Substitutions in a nanobody designed against RelE

The target was the addiction module toxin RelE from Selenomonadaceae.

Target sequence: MISFPLFTELEAKRDTINAKFHRETEPQLIERFQQFGFVPRDGEDPHYMSLKEKSTGNLYLLTCSAYEITIMFEHIRTGEAIKICEISNFALSAHTIMNIVIASIDSWLQYGVVYDYRKAQNFEDYLMK

Starting nanobody, numbered sequentially along the chain: QVQLQESGGGLVQAGGSLRLSCAASGTTISGYAMGWYRQAPGKEREFVATIRINGRTDYADSVKGRFTISRDNAKNTVYLQMNSLKPEDTAVYYCAVRDLSALPSGDFVGYWGQGTQVTVSS

This is the structural model for those sequences.
């Protein structure tokens, strides 16, 4: 009979989800990021990638960490850096994560606005902002 | 079939002004960020200005303060006002629809215009 789990049980479940993500989902995502146009920043480690807009020099810096995937937009000439994507739900599929990444870049490109997939998934929360 | 038609280019003296227009058909520009790019002979195409759906703009450092991008969604048209023109502004100017679908090309441009020549004499 399940009651409310202990915090240590929640942490163990998260560790299991994250381990599965890094073993199974992350390799698929790295391949999809590279197909999209991301390249490793330092030549070898695909956990640190960039996408450069050729004509401006502006960068989309993608980082795959133990806990989250982030994209920083960096305006090369002003030094402005903004986190435009943050995904910490590692139970999501590679397909869903890729769609969030695309939506985040598109929102920034088209509106200059940070996309929050959690608010987009819950339309009522989007309206309450 | 998206088409972008630039106009307003020409020959102008240094310090002068020109206004470029880009009339779009086959798409509604109100749904896209739009851009102006330019290419001088023997050089790579470079970014000049962009205007986003919500009106936010950005400019290349070389033109900031001299050039102004604007849009008229009712006319489906984008403009580039170019003031205080310099000989180094001489180039073919291209209007562009900014879109992720053409990402492999190295720019976020889905459709390019035909280009209009701007020549600034010294």
């Amino acid at each position: 009979m399940i009651s409310f789990p202990l915090f240590t049980e929640l942490e163990a479940k998260r560790d299991t989800i994250n381990a599965k993500f890094h073993r199974e989902t992350e390799p698929q995502l790295i391949e999809r990021f590279q197909q999209f146009g991301f390249v490793p920043r330092d030549g070898e480690d695909p956990h640190y990638m960039s996408l450069k807009e050729k004509s401006t020099g502006n960068l989309y810096l993608l980082t795959c960490s133990a806990y989250e995937i982030t994209i920083m937009f960096e305006h090369i000439r002003t030094g402005e850096a903004i986190k435009i994507c943050e995904i910490s739900n590692f139970a999501l599929s590679a397909h869903t994560i890729m769609n969030i990444v695309i939506a985040s870049i598109d929102s920034w490109l088209q509106y200059g606005v940070v996309y929050d997939y959690r608010k987009a998934q819950n339309f009522e929360d989007y309206l309450m902002k | 079939q998206v088409q972008l038609q630039e106009s307003g280019g020409g020959l102008v003296q240094a310090g002068g002004s020109l206004r470029l227009s880009c009339a779009a058909s086959g798409t509604t520009i109100s749904g896209y960020a739009m851009g102006w790019y330019r290419q001088a002979p023997g050089k790579e195409r470079e970014f000049v200005a962009t205007i986003r759906i919500n009106g936010r703009t950005d400019y290349a450092d070389s033109v900031k303060g001299r050039f102004t991008i604007s849009r008229d969604n009712a006319k489906n048209t984008v403009y580039l006002q170019m003031n205080s023109l310099k000989p180094e502004d001489t180039a073919v100017y291209y209007c562009a629809v900014r879109d992720l679908s053409a990402l492999p090309s190295g720019d976020f441009v889905g459709y390019w215009g035909q280009g209009t020549q701007v020549t600034v004499s010294s």

All structures here were modelled, and every effect on binding is a computed judgment of the predicted interface rather than a measurement.

The first variant, I53F in CDR2, was predicted to destabilize the complex severely. In the starting design, which served as the reference, I53 lay against target Q110 and Y111 and made a backbone hydrogen bond with Q110. With phenylalanine the nanobody could not be placed reliably, perhaps because the ring crowded this close approach of backbones.

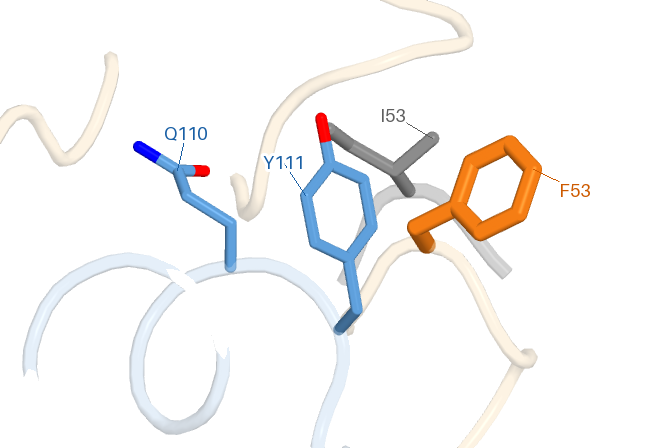
I53F beside target Q110 and Y111, with the old side chain gray, the new one orange and target residues blue. Here and below, any dashes link polar atoms that lie close in one sampled model; the text goes by what most predictions agree on, which may be fewer bonds.

L100F, in CDR3, was also predicted to be strongly destabilizing. The leucine had rested on target I102, I105 and D106, whereas the variant had no dependable binding mode. A rigid aromatic ring may have fitted this helical surface poorly.

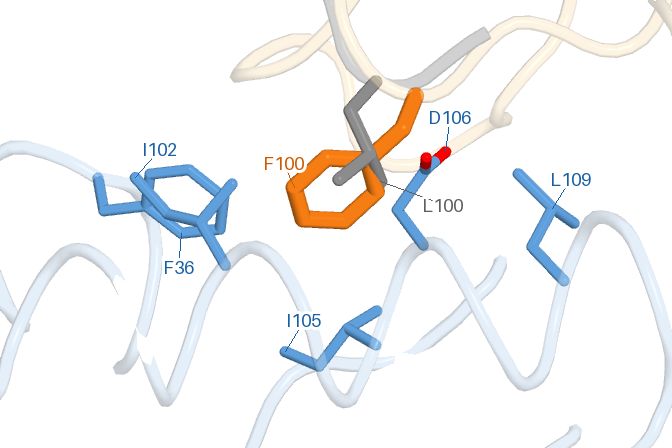
L100F with target F36, I102, I105, D106 and L109.

F108D, in CDR3, was predicted to stabilize the complex. The phenylalanine had contacted target L51, E53, Y60 and L109. Aspartate instead hydrogen-bonded to target S55 and to the backbone of K54 and S55, and framework Y37 also gained a bond to S55. These polar contacts apparently outweighed the lost hydrophobic ones and the nearby like charge of target E53. This variant became the reference.

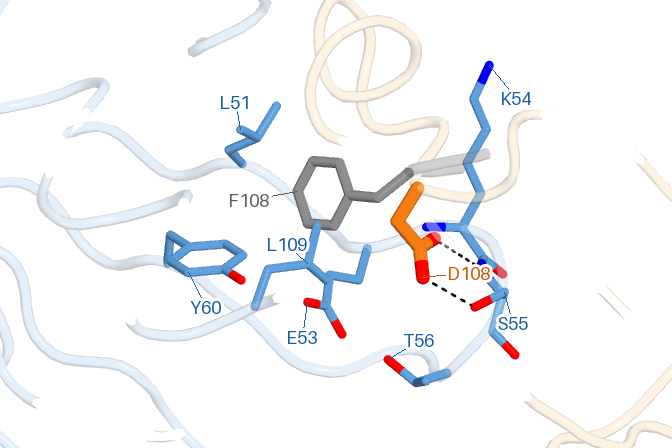
F108D with target L51, E53, K54, S55, Y60 and L109.

A large predicted destabilization followed from L100R. The reference leucine touched target D106, but arginine, despite its complementary charge, yielded no trustworthy pose. The hydrophobic residues around that aspartate may have been poor neighbours for a long, charged side chain.

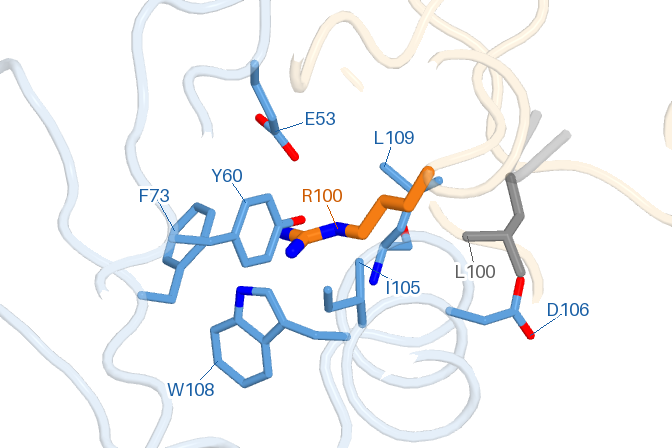
L100R, overlaid on the reference pose, with target I105, D106, W108 and L109.

R52Q+D58S+G106R was predicted to destabilize the complex greatly. In the reference, binder R52 hydrogen-bonded to the backbone of target W108, D58 formed a salt bridge with target R77, and G106 paired with the backbone of target K54. The variant's placement was uncertain, and no single substitution could be blamed.

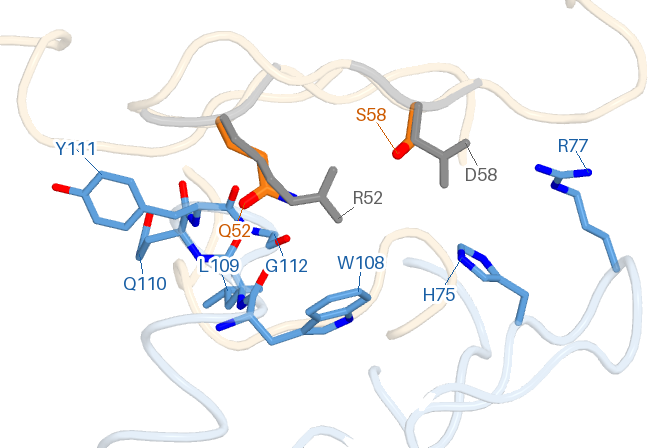
R52Q+D58S, overlaid on the reference pose, with target H75, R77, W108, Q110 and Y111.

For D99N, in CDR3, the prediction was again a sharp destabilization. The aspartate had only grazed target L109 and Q110, so its contacts did not explain why asparagine left no credible pose. Its charge may have helped hold the loop in shape.

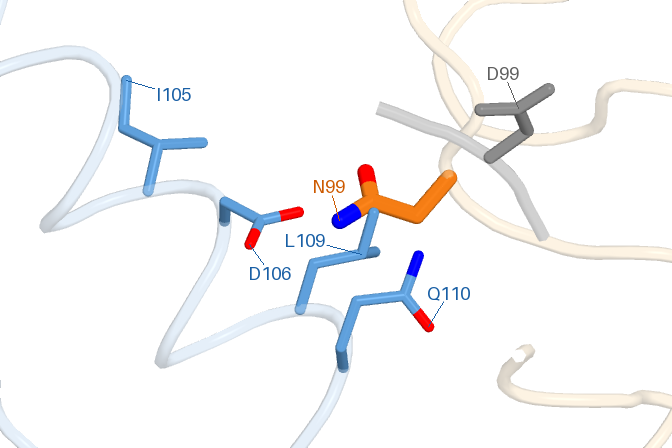
D99N, overlaid on the reference pose, with target D106, L109 and Q110.

R52P, in CDR2, was predicted to destabilize the complex heavily. Arginine had reached the backbone of target W108 and lain along Q110, Y111 and G112, while proline touched only Y111. Binder N54 and R56 also lost their hydrogen bonds to the target backbone, suggesting that the short, constrained residue had disturbed the wider loop.

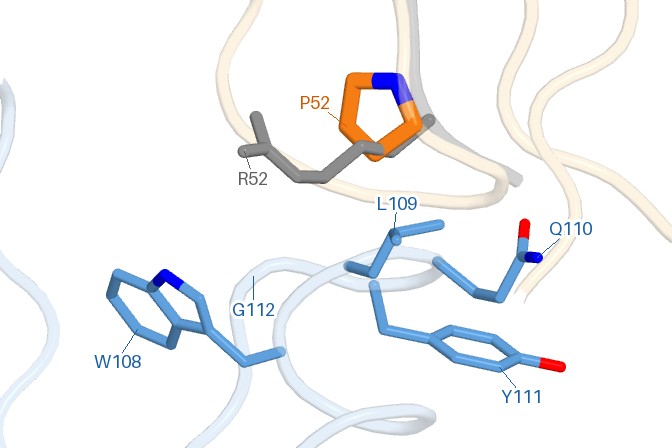
R52P with target W108, Q110, Y111 and G112.

Y32V+G106D was predicted to be highly destabilizing. Binder Y32, in CDR1, had only brushed target Q110, and G106 had made its backbone bond with target K54. No reliable pose emerged. Losing glycine's flexibility was one possible cause, but the two substitutions were not separated.

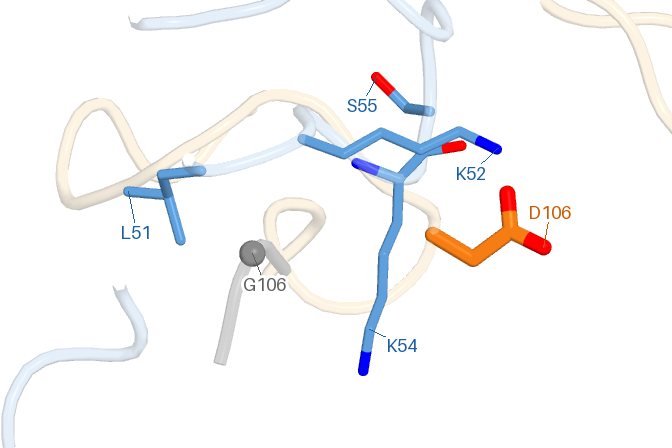
G106D, overlaid on the reference pose, with target L51, K52, K54 and S55.

N54I, in CDR2, was predicted to destabilize the complex. Isoleucine still touched target Y111 but lost the asparagine's hydrogen bond to that residue's backbone. An exposed backbone group needs a polar partner, which a hydrocarbon side chain cannot supply, and this probably contributed to the setback.

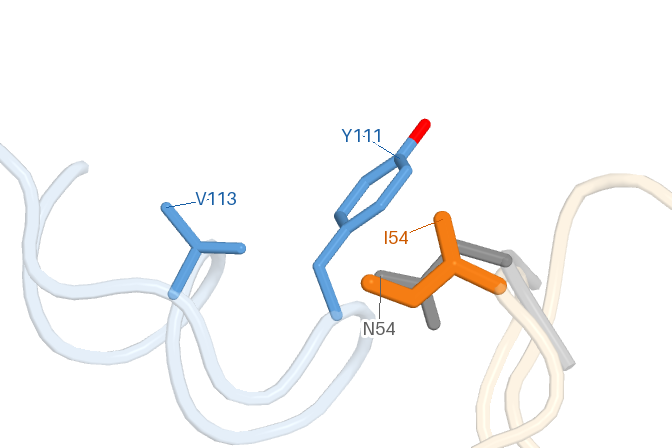
N54I with target Y111 and V113.

Combining Y32F+N54R+D99N gave a strong predicted destabilization. The variant replaced binder N54, with its bond to target Y111, along with two peripheral residues, and could not be positioned with confidence. Since D99N had done as much alone, the result said little about the other two.

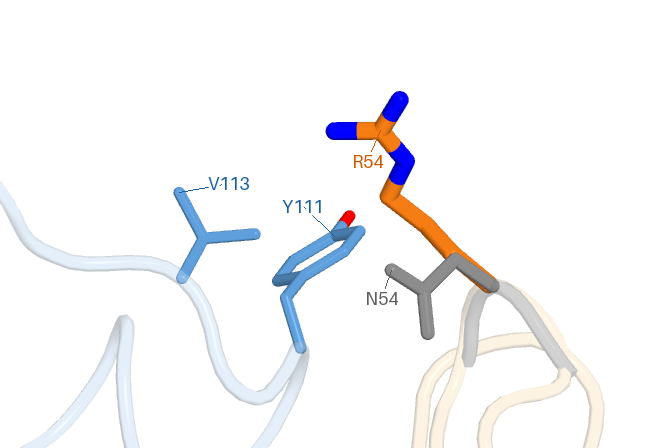
N54R, overlaid on the reference pose, with target Y111 and V113.

R56N+L100I+P104F was predicted to stabilize the complex. Binder P104 had touched only target F36, but phenylalanine also reached L51, I102 and I105. Binder I100 added target I105 to the leucine's contact with D106, and binder L103 now met target E53 and Y60. Better hydrophobic coverage plausibly offset the hydrogen bonds lost from binder positions 52, 56 and 106, although no substitution could be credited individually. All three were carried into the new reference.

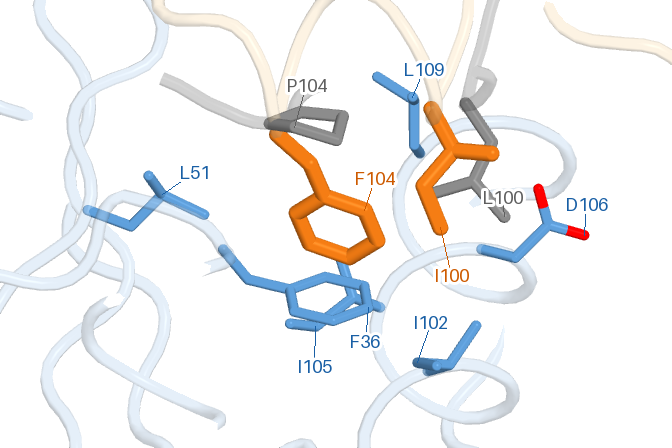
L100I+P104F with target F36, L51, I102, I105 and D106.

Y32F alone was predicted to leave the stability of the complex essentially unchanged. Either ring merely skimmed target Q110, so the hydroxyl seemed dispensable. The reference kept its tyrosine.

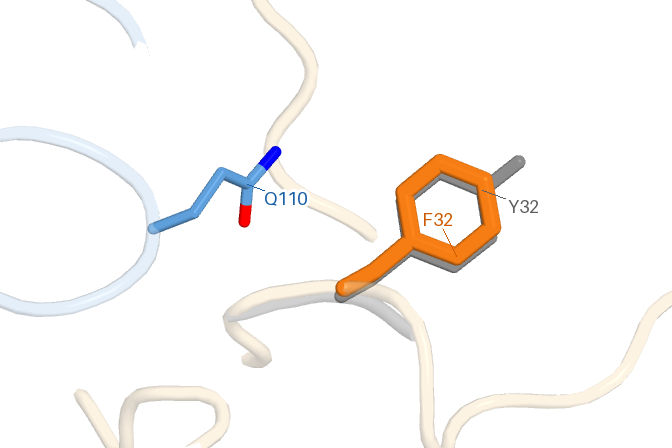
Y32F beside target Q110.

With F104Y, the complex was predicted to be destabilized. Tyrosine retained the contact with target F36 but lost L51, I102 and I105, and binder L103 came away from target E53 and Y60. The hydroxyl, costly to bury without a partner, probably kept the ring out of the hydrophobic patch.

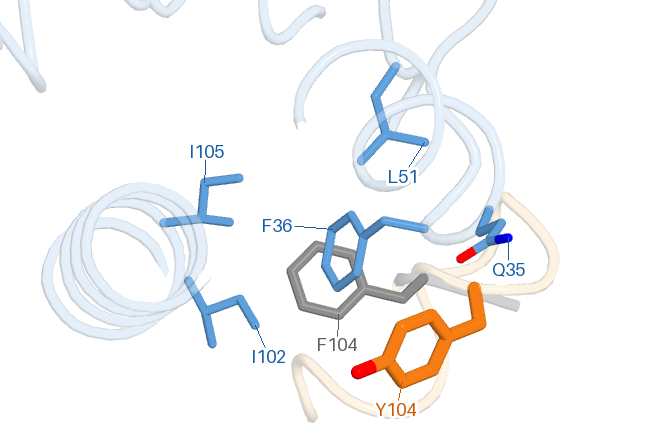
F104Y with target F36, L51, I102 and I105.

I100W+F104Y+G106Y was predicted to destabilize the complex substantially. Tryptophan spread over target F36, L51, Y60, I105 and L109, and binder Y106 gained a hydrogen bond to the backbone of target Q35. However, binder Y104 held no lasting contact, and L103 lost target L51, E53 and Y60. The large rings may have displaced their neighbours, so that new contacts came at the expense of existing ones.

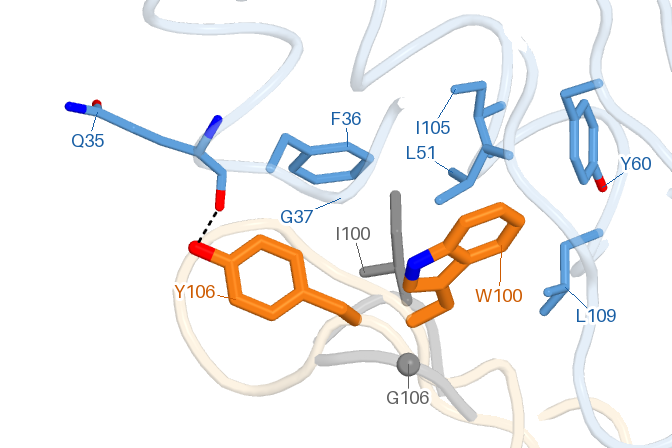
I100W+G106Y with target Q35, F36, L51, Y60, I105 and L109.

The CDR1 substitution G31L was predicted to destabilize the complex. Glycine and leucine each had only marginal contact with target Q110, so the interface offered no explanation. The loop may have preferred glycine's conformational freedom.

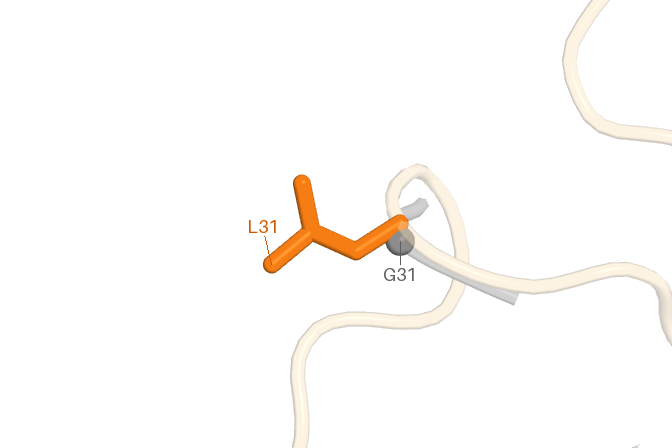
G31L, with no target residue near enough to be drawn.

I53T was predicted to have no appreciable effect on stability. Threonine kept the backbone pairing with target Q110 and the contact with Y111, and added a hydrogen bond to the Q110 backbone. A small polar residue thus appeared acceptable here, but the extra bond brought no clear gain and the reference stood.

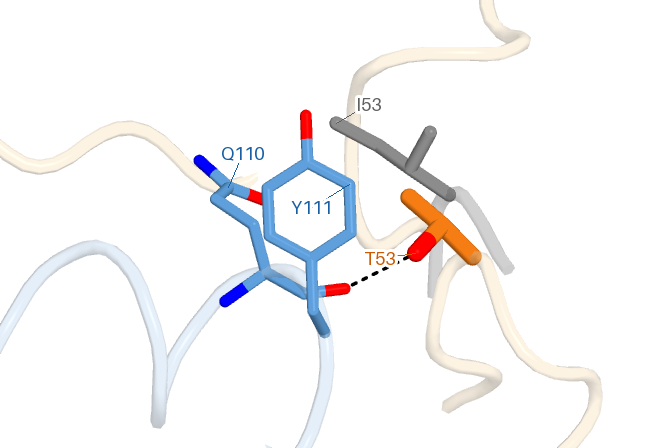
I53T with target Q110 and Y111.

I53L+F104H+G106I was predicted to cause a major destabilization. It altered the binder residue beside target Q110 and Y111, put a more polar ring where F104 had covered the hydrophobic patch, and replaced a loop glycine with a branched residue. No convincing pose remained, and any of these could have contributed.

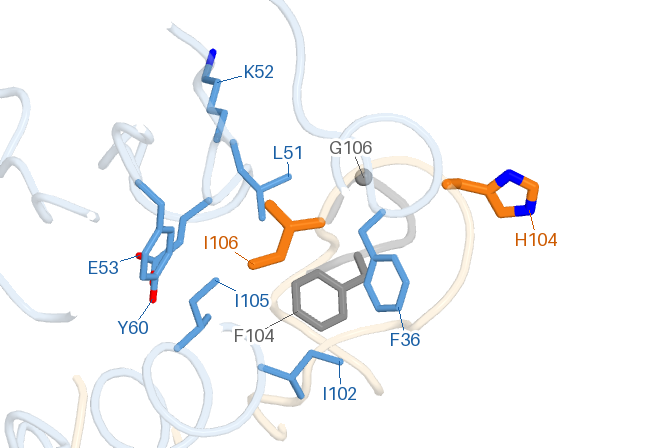
F104H+G106I, overlaid on the reference pose, with target F36, L51, K52, I102 and I105.

I53N+L103F was predicted to stabilize the complex. Asparagine preserved the backbone bond with target Q110 and the contact with Y111. Binder F103 kept the leucine's contacts with target L51 and E53 and exchanged Y60 for F36, while F104 gave up L51 and I102. Binder R52 regained its bond to the backbone of target W108, and D58 formed one with target H75. The gain could have come from either loop, and both substitutions were kept.

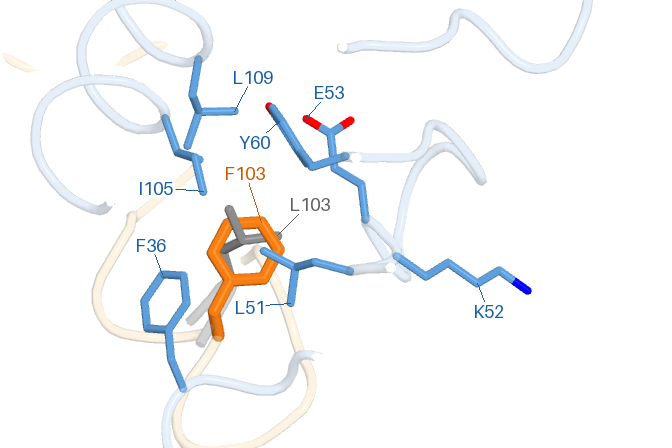
L103F with target F36, L51, E53 and Y60.

This last reference was the best design overall. It carried I53N+R56N+L100I+L103F+P104F+F108D, had a confidently modelled interface, and was predicted to form a far more stable complex than the starting nanobody.

Final sequence: QVQLQESGGGLVQAGGSLRLSCAASGTTISGYAMGWYRQAPGKEREFVATIRNNGNTDYADSVKGRFTISRDNAKNTVYLQMNSLKPEDTAVYYCAVRDISAFFSGDDVGYWGQGTQVTVSS

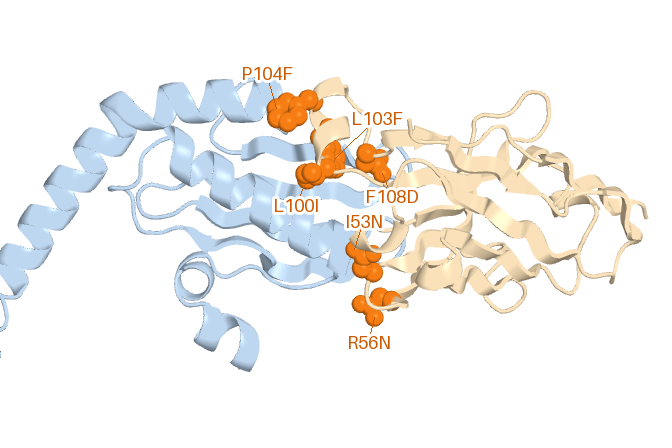
The whole final complex, with the target pale blue, the binder pale orange and side chains that differ from the start as orange spheres.

Against this target, the predictions favored hydrophobic CDR3 side chains over the patch around target F36, L51 and I105. The best design used isoleucine at binder position 100 and phenylalanines at 103 and 104, although each arrived alongside other substitutions. Beside that patch, they favored aspartate at binder 108 to hydrogen-bond with the target's K54 and S55 loop. Binder R98, paired with target E53, and D58 and D61, paired with target R77, supplied salt bridges, though none was tested in isolation.

Along target W108 to G112, the predictions favored polar contacts with the backbone, made by arginine at binder 52, asparagine at 54 and the main chain of a compact residue at 53. They disfavored phenylalanine at binder 53, aromatic or positively charged residues at 100, and more polar rings at 104. They also favored keeping binder G31 and D99 despite their slight contacts, and every variant that replaced G106 fared much worse, though always with other changes present.